User: The target is an Actinomycetes sensor histidine kinase, possibly just one domain: MAEAGVYVRLEVSGPAGATPPPAVELTGYRIIQESLTNVLRHGGARQATVHVRWEPDGVLITVTNPLTAPPTGEGGSGIPGMRDRVLALGGEFAAGPVSCAAFEVRAHLPIKGPS

The starting binder is a nanobody: QVQLQESGGGLVQAGGSLRLSCAASGTTYSGGTQGWYRQAPGKQREWVAGILPFGLKLYADFVKGRFTISRDNAKNTVFLQMNSLKPEDTAVYYCNRGRILVMIIPGPWGKGTQVTVSS

Predicted structure:
């Protein structure tokens, strides 16, 4: 019957094998989890693309999902918490529509020797 | 430390069903992210489905509603119910525990369980 879940196209690029610091790994995990939970909660197509791109100085995580109806949900989306976690690591965070047909959460997490 | 063993594969005709199991031994449970992967001959291993802490279920796009992942925390076991199987689903299926979700698995991998779908 109806199983709760998100259909995900998963793409990983960049040099394989690097192990991120634990704080980066946990934050990346939470970004993906919260973004996909938002996809599930806010209806529409339950589809998303998750892209993890490894770079020499960090990892870029992008979660993109179709926009099937104008979102009007207020702050209950977890976006402020995701932003706070990314910024606490010195990263960059953005979330919002990237076209009339797609919404994106984008987080760049640095891997250079944090303090 | 934690070892995972896959079982439940077999030979089935197209349209049939199989239920795979991934039993964990060692410690803890509930906790982590667990996923199913598959590798057909001559192809790279690909992710099939995952279940995150707190129960969020994720499926690769090609699953299209045919497979369901679930977890029984009391038995420390994750299942993959596969329905409406197609010959293209023929592969060795592996479970593993993800470190960054289901995307980067450092290994090691088990022997897997063979699923063969005949037409």
């Amino acid at each position: 019957m109806a199983e709760a879940g998100v259909y995900v196209r998963l793409e990983v690029s960049g040099p394989a094998g690097a192990t991120p610091p634990p704080a980066v790994e946990l934050t990346g995990y939470r970004i993906i989890q919260e973004s996909l939970t938002n996809v599930l909660r806010h209806g529409g197509a339950r589809q998303a693309t998750v892209h993890v791109r490894w770079e020499p100085d960090g990892v870029l995580i992008t979660v993109t999902n179709p926009l099937t109806a104008p979102p009007t949900g207020e702050g209950g989306s977890g976006i402020p918490g995701m932003r706070d976690r990314v910024l606490a690591l010195g990263g960059e965070f953005a979330a919002g529509p990237v076209s009339c047909a797609a919404f994106e959460v984008r987080a760049h997490l640095p891997i250079k020797g944090p303090s | 430390q934690v070892q995972l063993q896959e079982s439940g594969g077999g030979l089935v005709q197209a349209g049939g069903s199989l239920r795979l199991s991934c039993a964990a031994s060692g410690t803890t449970y509930s906790g982590g992210t667990q996923g199913w992967y598959r590798q057909a001959p001559g192809k790279q291993r690909e992710w099939v489905a995952g279940i995150l802490p707190f129960g969020l279920k994720l499926y690769a796009d090609f699953v299209k509603g045919r497979f369901t992942i679930s977890r029984d925390n009391a038995k420390n076991t994750v299942f993959l119910q596969m329905n409406s199987l197609k010959p293209e689903d023929t592969a060795v299926y592996y479970c593993n525990r993800g470190r960054i979700l289901v995307m980067i698995i450092p290994g090691p991998w088990g022997k897997g369980t063979q699923v063969t779908v005949s037409s």

How does it sit?

Advisor: All structures and binding changes here are computed by a model, not measured. Numbering is sequential along each chain, without an antibody scheme.

CDR2 runs along a target strand, where binder K57 and Y59 make backbone hydrogen bonds to V6 and V8. Binder L52, P53 and L56 rest on a target helix at Q33, Y29 and L36, respectively. In CDR3, R99 forms a salt bridge with target E25, and M103 lies against target L10 and V12.

User: Binder K57 also pairs with target E3, while G31 and I104 have no steady contact. Is predicted binding enhanced by G31Y/K57T/I104Y?

Advisor: No, diminished. The tyrosines reach target E25 and A16, and T57 bonds to the target backbone at A4 and V6. Losing the salt bridge may outweigh these gains, though no substitution is isolated. The start remains the working design.

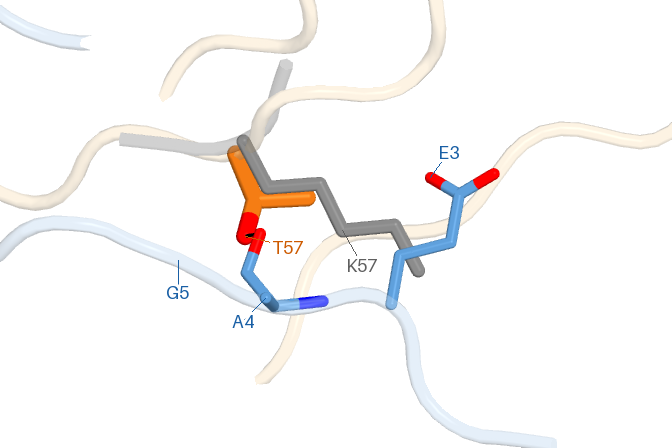
K57T near target E3, A4 and G5, with the old side chain gray, the new orange and target residues blue. These views use one predicted model apiece and draw its polar contacts as dashes; a bond that most other predictions lack is treated as absent in the text.

User: What does M103P, at the contact with target L10 and V12, do to the strength of the complex?

Advisor: It is predicted to weaken it, so M103 stays. Proline touches the same two residues, and the contacts leave the decline unexplained.

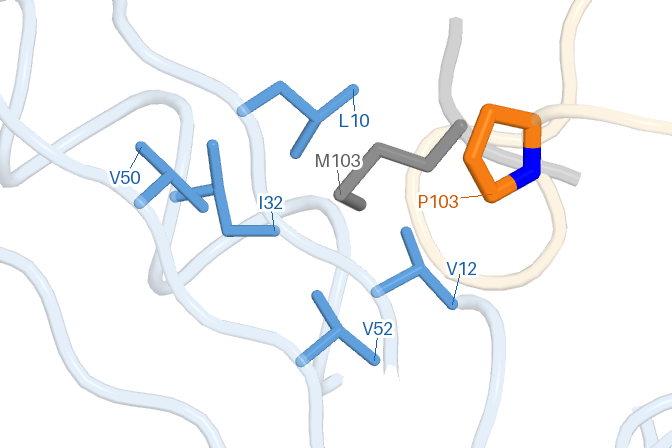
M103P near target L10, V12 and I32.

User: Binder L52 touches target Q33, and L58 touches V8 and L36. Statement: G31Y/L52F/L58I/I104Y would impair recognition. True?

Advisor: Not true; predicted recognition improves, and this becomes the working design. F52 spans target Y29, Q33 and L36, while I58 keeps only V8. Y31 grazes target L26 and Y29, and Y104 meets G17. The broad ring plausibly covers the helix better, but the credit is shared.

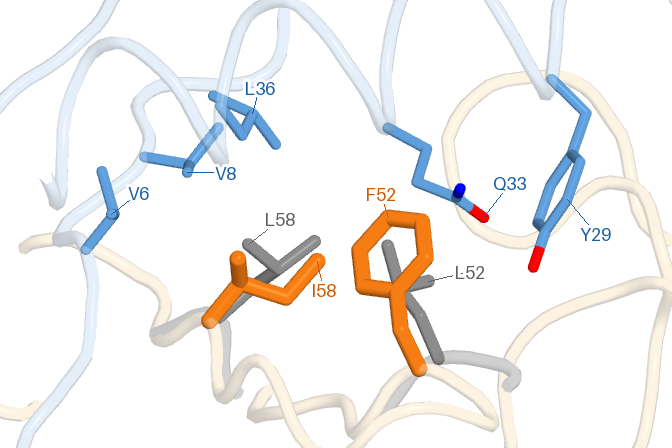
L58I and L52F near target V8, Y29, Q33 and L36.

User: Binder F54 rests on target Q33. Is binding enhanced by F54S?

Advisor: Yes, it is predicted to be, and S54 is carried forward. Serine hardly reaches Q33, so the gain may come from removing a bulky, greasy ring beside a polar amide.

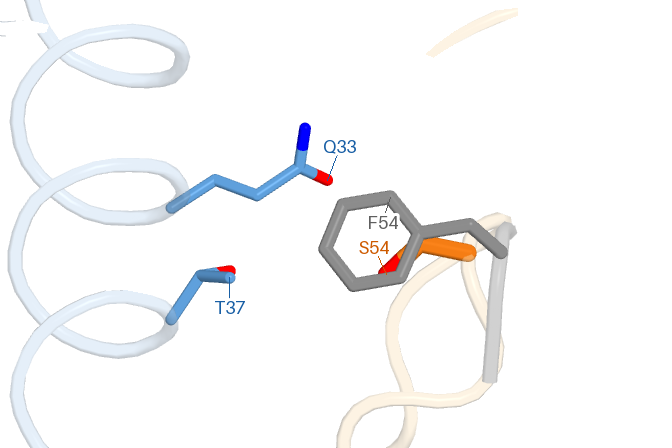
F54S near target Q33 and T37.

User: Binder G32 grazes target Y29, I58 touches V8, and V102 brushes V12, A18 and P20. What does G32V/I58L/V102D do to the complex?

Advisor: The prediction is a weaker complex, so none is kept. L58 regains target L36, but V32 finds no partner and binder Y31 loses Y29. D102 puts a charge near nonpolar target V12 and W54, which may be costly.

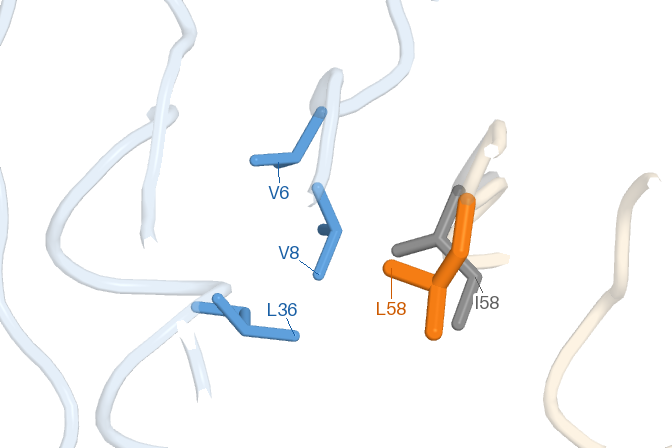
I58L near target V6, V8 and L36.

User: Binder S54 only skims target Q33. Statement: S54N would impair recognition. True?

Advisor: Not true; predicted recognition stays steady, and serine remains. Asparagine hydrogen-bonds to Q33, perhaps merely replacing bonds to water.

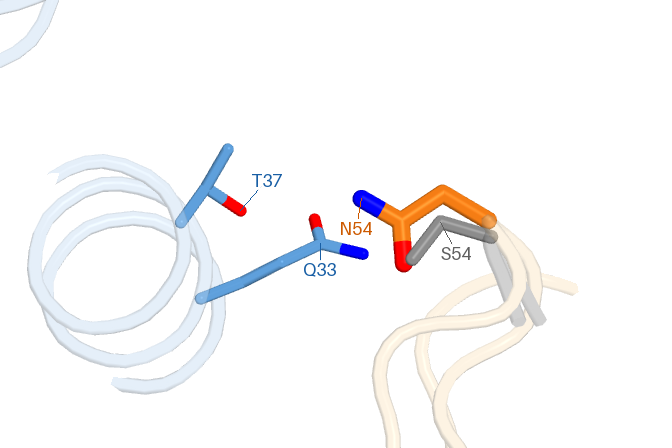
S54N near target Q33 and T37.

User: Binder Y31 lies on target L26 and Y29, G32 grazes Y29, and F52 spans the helix. Is binding enhanced by Y31H/G32Y/F52G?

Advisor: No, predicted binding is greatly diminished, and the variant is dropped. H31 only brushes target Y29, while Y32 and G52 have no steady contact. Stripping two large rings from the helix is the likely cost.

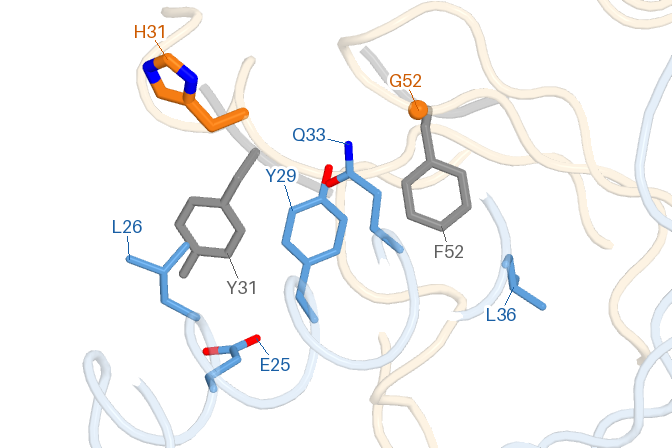
Y31H and F52G near target L26, Y29, Q33 and L36.

User: Binder M103 now lies along target V12, S13 and G14. What does M103Y do to the complex?

Advisor: Nothing notable in the prediction, so methionine stays. Tyrosine keeps target V12 and reaches A16, suggesting this loop edge has room for a ring without rewarding it.

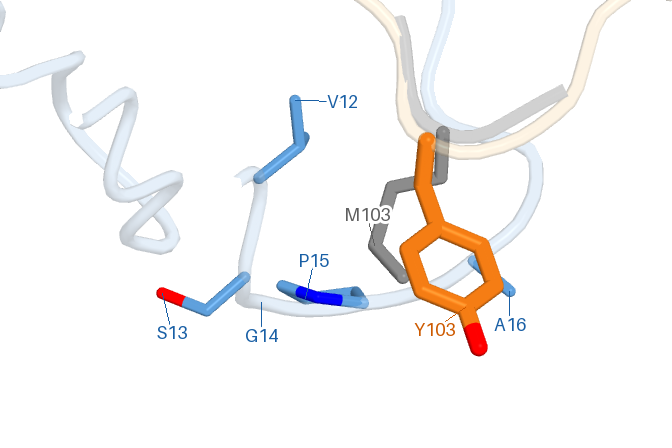
M103Y beside target V12 through A16.

User: Binder L101 nestles against target E25, G28, V52 and I61, with a backbone hydrogen bond to W54. S54 and Y104 skim target Q33 and G17. Statement: S54W/L101S/Y104F would impair recognition. True?

Advisor: True, as predicted, so the working design stands. The pose shifts, S101 loses contact, and F104 moves to target E25. The new tryptophan restores bulk against target Q33, which may hurt, as may the loss of leucine's packing.

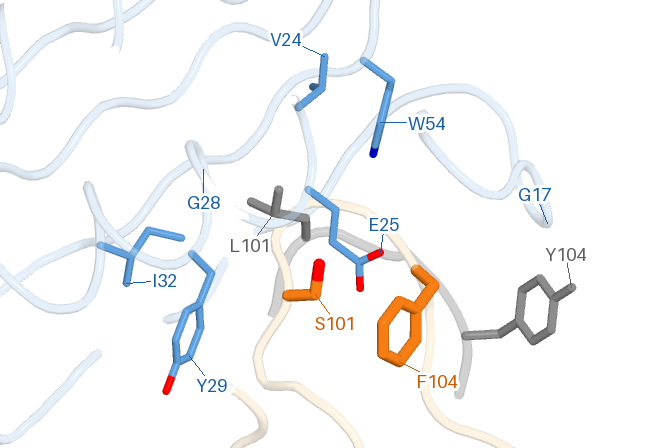
L101S and Y104F near target E25, G28 and W54.

User: Binder F52, P53 and L56 face the helix from target Y29 to L36, and K57 pairs with E3. Is binding enhanced by F52Y/P53D/L56R/K57H?

Advisor: No, it is predicted to fall sharply, and nothing is kept. The model cannot place this binder reliably, so its contacts are unknown. Adding charges against a partly nonpolar helix face is one possible cause.

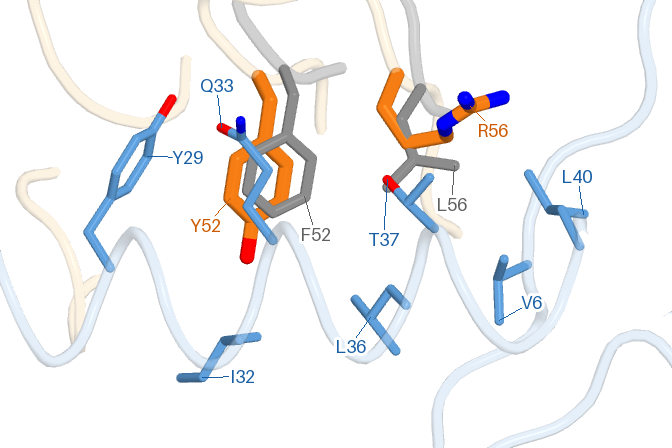
F52Y and L56R near target Y29, Q33, L36 and L40.

User: Binder I58 touches target V8, and Y59 bonds to V6 and V8 while leaning on Y7. L101 sits by target V52 and I61, and Y104 near G17. What does I58V/Y59P/L101A/Y104W do to the complex?

Advisor: It weakens the modelled complex greatly and is set aside. V58 keeps target V8, but P59, lacking an amide hydrogen, loses the V6 bond. The pose shifts, with A101 moving to target Y29 and W104 taking over V52 and I61. Disrupted strand pairing probably contributes.

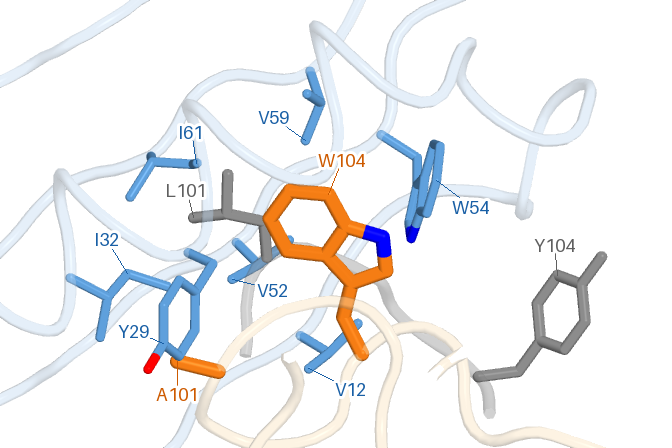
L101A and Y104W near target Y29, V52, W54 and I61, with the old binder laid onto the new pose.

User: Binder I100 touches target L10 and I32, Y59 pairs with the strand, and G32 and V102 make glancing contacts. Statement: G32R/Y59Q/I100P/V102I would impair recognition. True?

Advisor: True, predicted recognition suffers, so none is adopted. Q59 preserves the strand bonds, R32 has no steady partner, and I102 meets target P20. P100 leaves target L10 and I32 for Y29, and binder K57 loses its salt bridge; either change could matter.

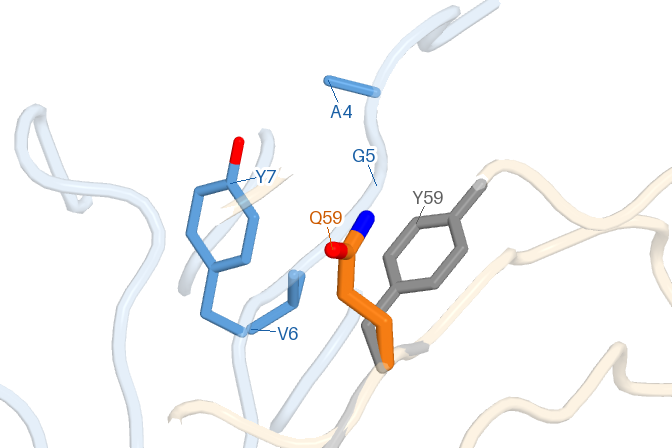
Y59Q beside target A4 through Y7.

User: Is binding enhanced by L101R alone, replacing the leucine against target G28, V52 and I61?

Advisor: No, predicted binding is essentially unaltered, and leucine stays. Arginine makes no steady contact, but the pose shifts, bringing binder I100, V102 and M103 onto target E25, I32 and G28. CDR3 apparently compensates, so losing leucine need not explain the earlier declines.

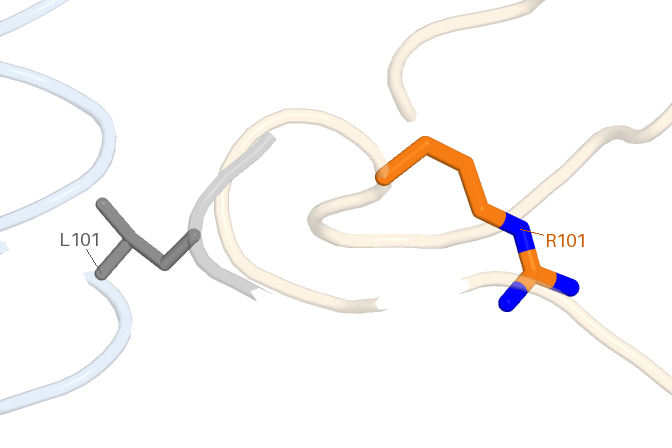
L101R, with the old binder laid onto the new pose and no target residue close enough to draw.

User: Binder L56 touches target L36, I58 touches V8, and V102 brushes V12, A18 and P20. What does L56I/I58L/V102L do to the complex?

Advisor: It is expected to weaken it, and the working design is unchanged. I56 slides to target T37 and L40, L58 adds L36, and L102 meets W54. Binder L101 loses its hydrogen bond to that tryptophan, so the new packing may displace better interactions.

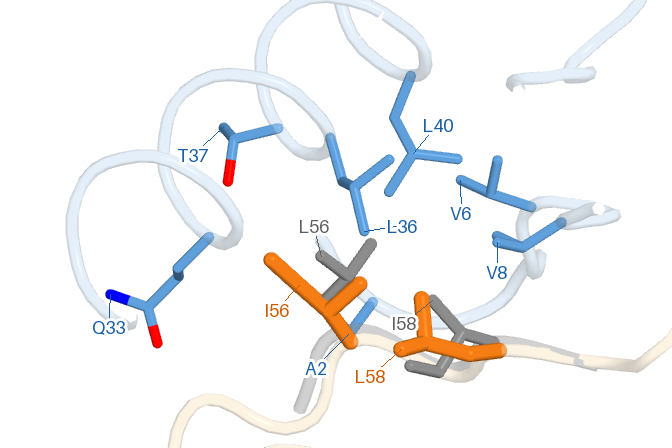
L56I and I58L near target V8, L36, T37 and L40.

User: Binder S54 skims target Q33, I58 touches V8, and M103 follows V12 to G14. Statement: S54D/I58L/M103I would impair recognition. True?

Advisor: True in the prediction, so these are dropped. D54 hydrogen-bonds to target Q33, L58 adds L36, and I103 keeps methionine's partners. Binder V63 loses target Y7, but that also happens in neutral variants, leaving the cause unclear.

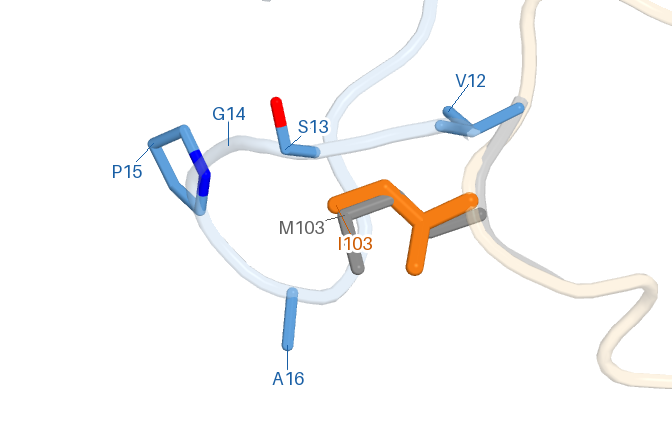
M103I beside target V12 through A16.

User: Binder Y31, Y59 and Y104 sit by target Y29, Y7 and G17, respectively, and I58 by V8. Is binding enhanced by Y31R/I58L/Y59R/Y104Q?

Advisor: No, predicted binding is much diminished, and none is retained. R31 loses the helix, Q104 only skims the target loop, and L58 again adds L36. R59 keeps the strand bonds, yet binder K57 loses target E3, and V63 and G65 lose Y7. Trading aromatic surfaces for flexible polar chains may loosen several patches together.

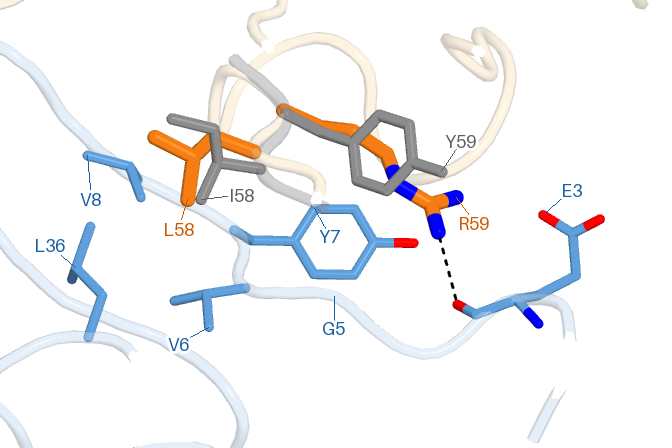
Y59R and I58L near target E3, Y7, V8 and L36.

User: Binder G32 grazes target Y29, P53 grazes Y29 and Q33, and M103 follows V12 to G14. What does G32Y/P53I/M103P do to the complex?

Advisor: It strengthens the predicted complex and becomes the working design. I53 lies against target Y29 and bonds to it through the backbone, while binder S54 gains a backbone bond to Q33. Y32 still only grazes Y29, and P103 touches target V12 and G14. Replacing P53 may seat CDR2 better, though that is not isolated. M103P alone was unfavorable earlier, so it either depends on context or is offset here.

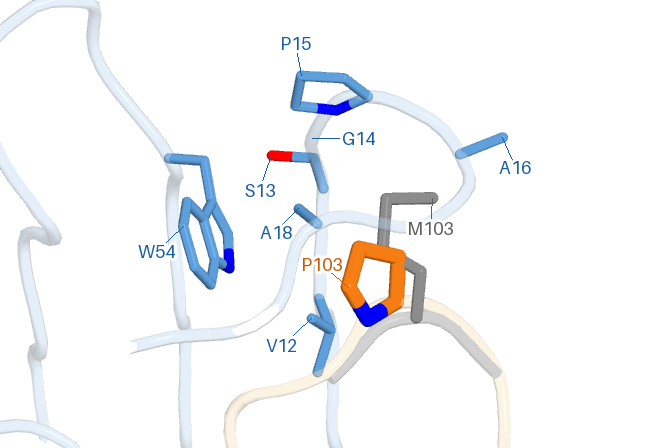
M103P near target V12, G14 and W54.

User: Binder Y59 rests on target G5 and Y7 and bonds to V6 and V8. Statement: Y59F would impair recognition. True?

Advisor: Not true; modelled recognition stays steady, and tyrosine remains. Phenylalanine keeps all those contacts, suggesting the hydroxyl is dispensable.

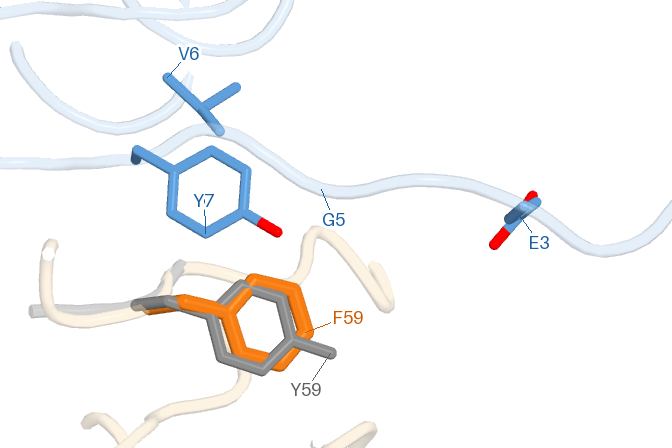
Y59F near target G5, V6 and Y7.

User: Binder Y32 grazes target Y29, R99 pairs with E25, and Y104 lies on A16 and G17, hydrogen-bonding to G17's backbone. Is binding enhanced by Y32F/R99F/Y104F?

Advisor: No, predicted binding drops steeply, and the variant is discarded. F32 and F99 have no steady contact, and F104 touches target A16 and W54 without the G17 bond. Losing both the salt bridge and that bond is the likely reason, though their shares are unknown.

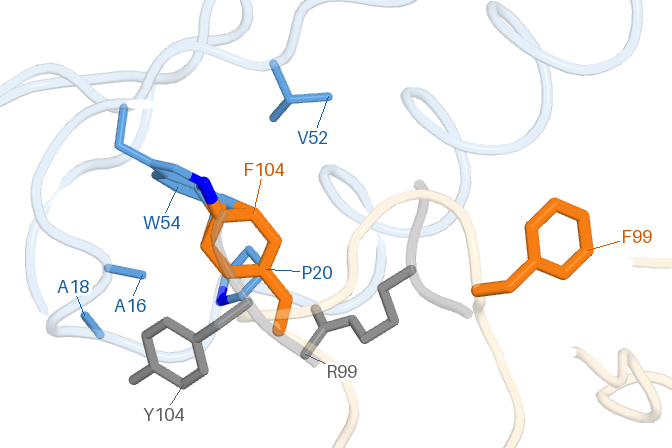
Y104F and R99F near target A16, P20 and W54, with the old binder laid onto the new pose.

User: Which design comes out best, and what does this target want?

Advisor: The best carries G31Y/G32Y/L52F/P53I/F54S/L58I/M103P/I104Y. It is predicted to bind far better than the start, with a confidently modelled interface: QVQLQESGGGLVQAGGSLRLSCAASGTTYSYYTQGWYRQAPGKQREWVAGIFISGLKIYADFVKGRFTISRDNAKNTVFLQMNSLKPEDTAVYYCNRGRILVPYIPGPWGKGTQVTVSS

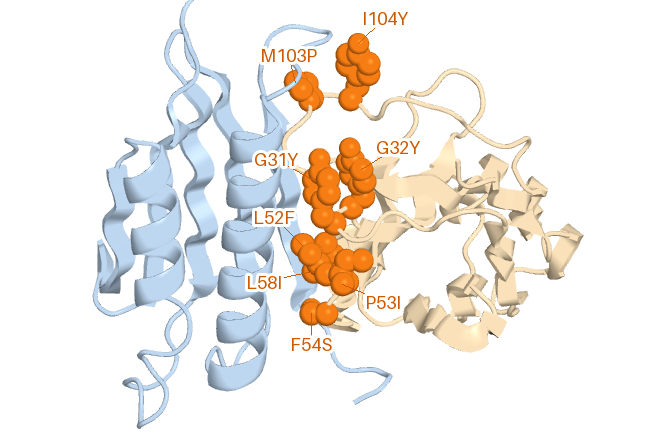
The final complex, with the target pale blue, the binder pale orange and side chains differing from the start as orange spheres.

Along target V6 to V8, the predictions favor intact backbone pairing through binder positions 57 and 59, with tyrosine or phenylalanine at 59 and isoleucine at 58. On the helix from target E25 to T37, they favor aromatic Y31 and F52, nonpolar I53 and L56, and a small, neutral polar residue at 54. In CDR3, they favor R99 opposite target E25, I100 against L10 and I32, and Y104 bonding to G17. Binder L101 fits against target V52 and I61, although the loop can compensate for its replacement.

The predictions argue against a bulky ring at binder position 54. More tentatively, since the evidence comes from combined substitutions, they disfavor proline at 59, leucine at 58, removing the rings at 31 and 52, adding charges along the helix, and giving up the polar contacts of R99 and Y104.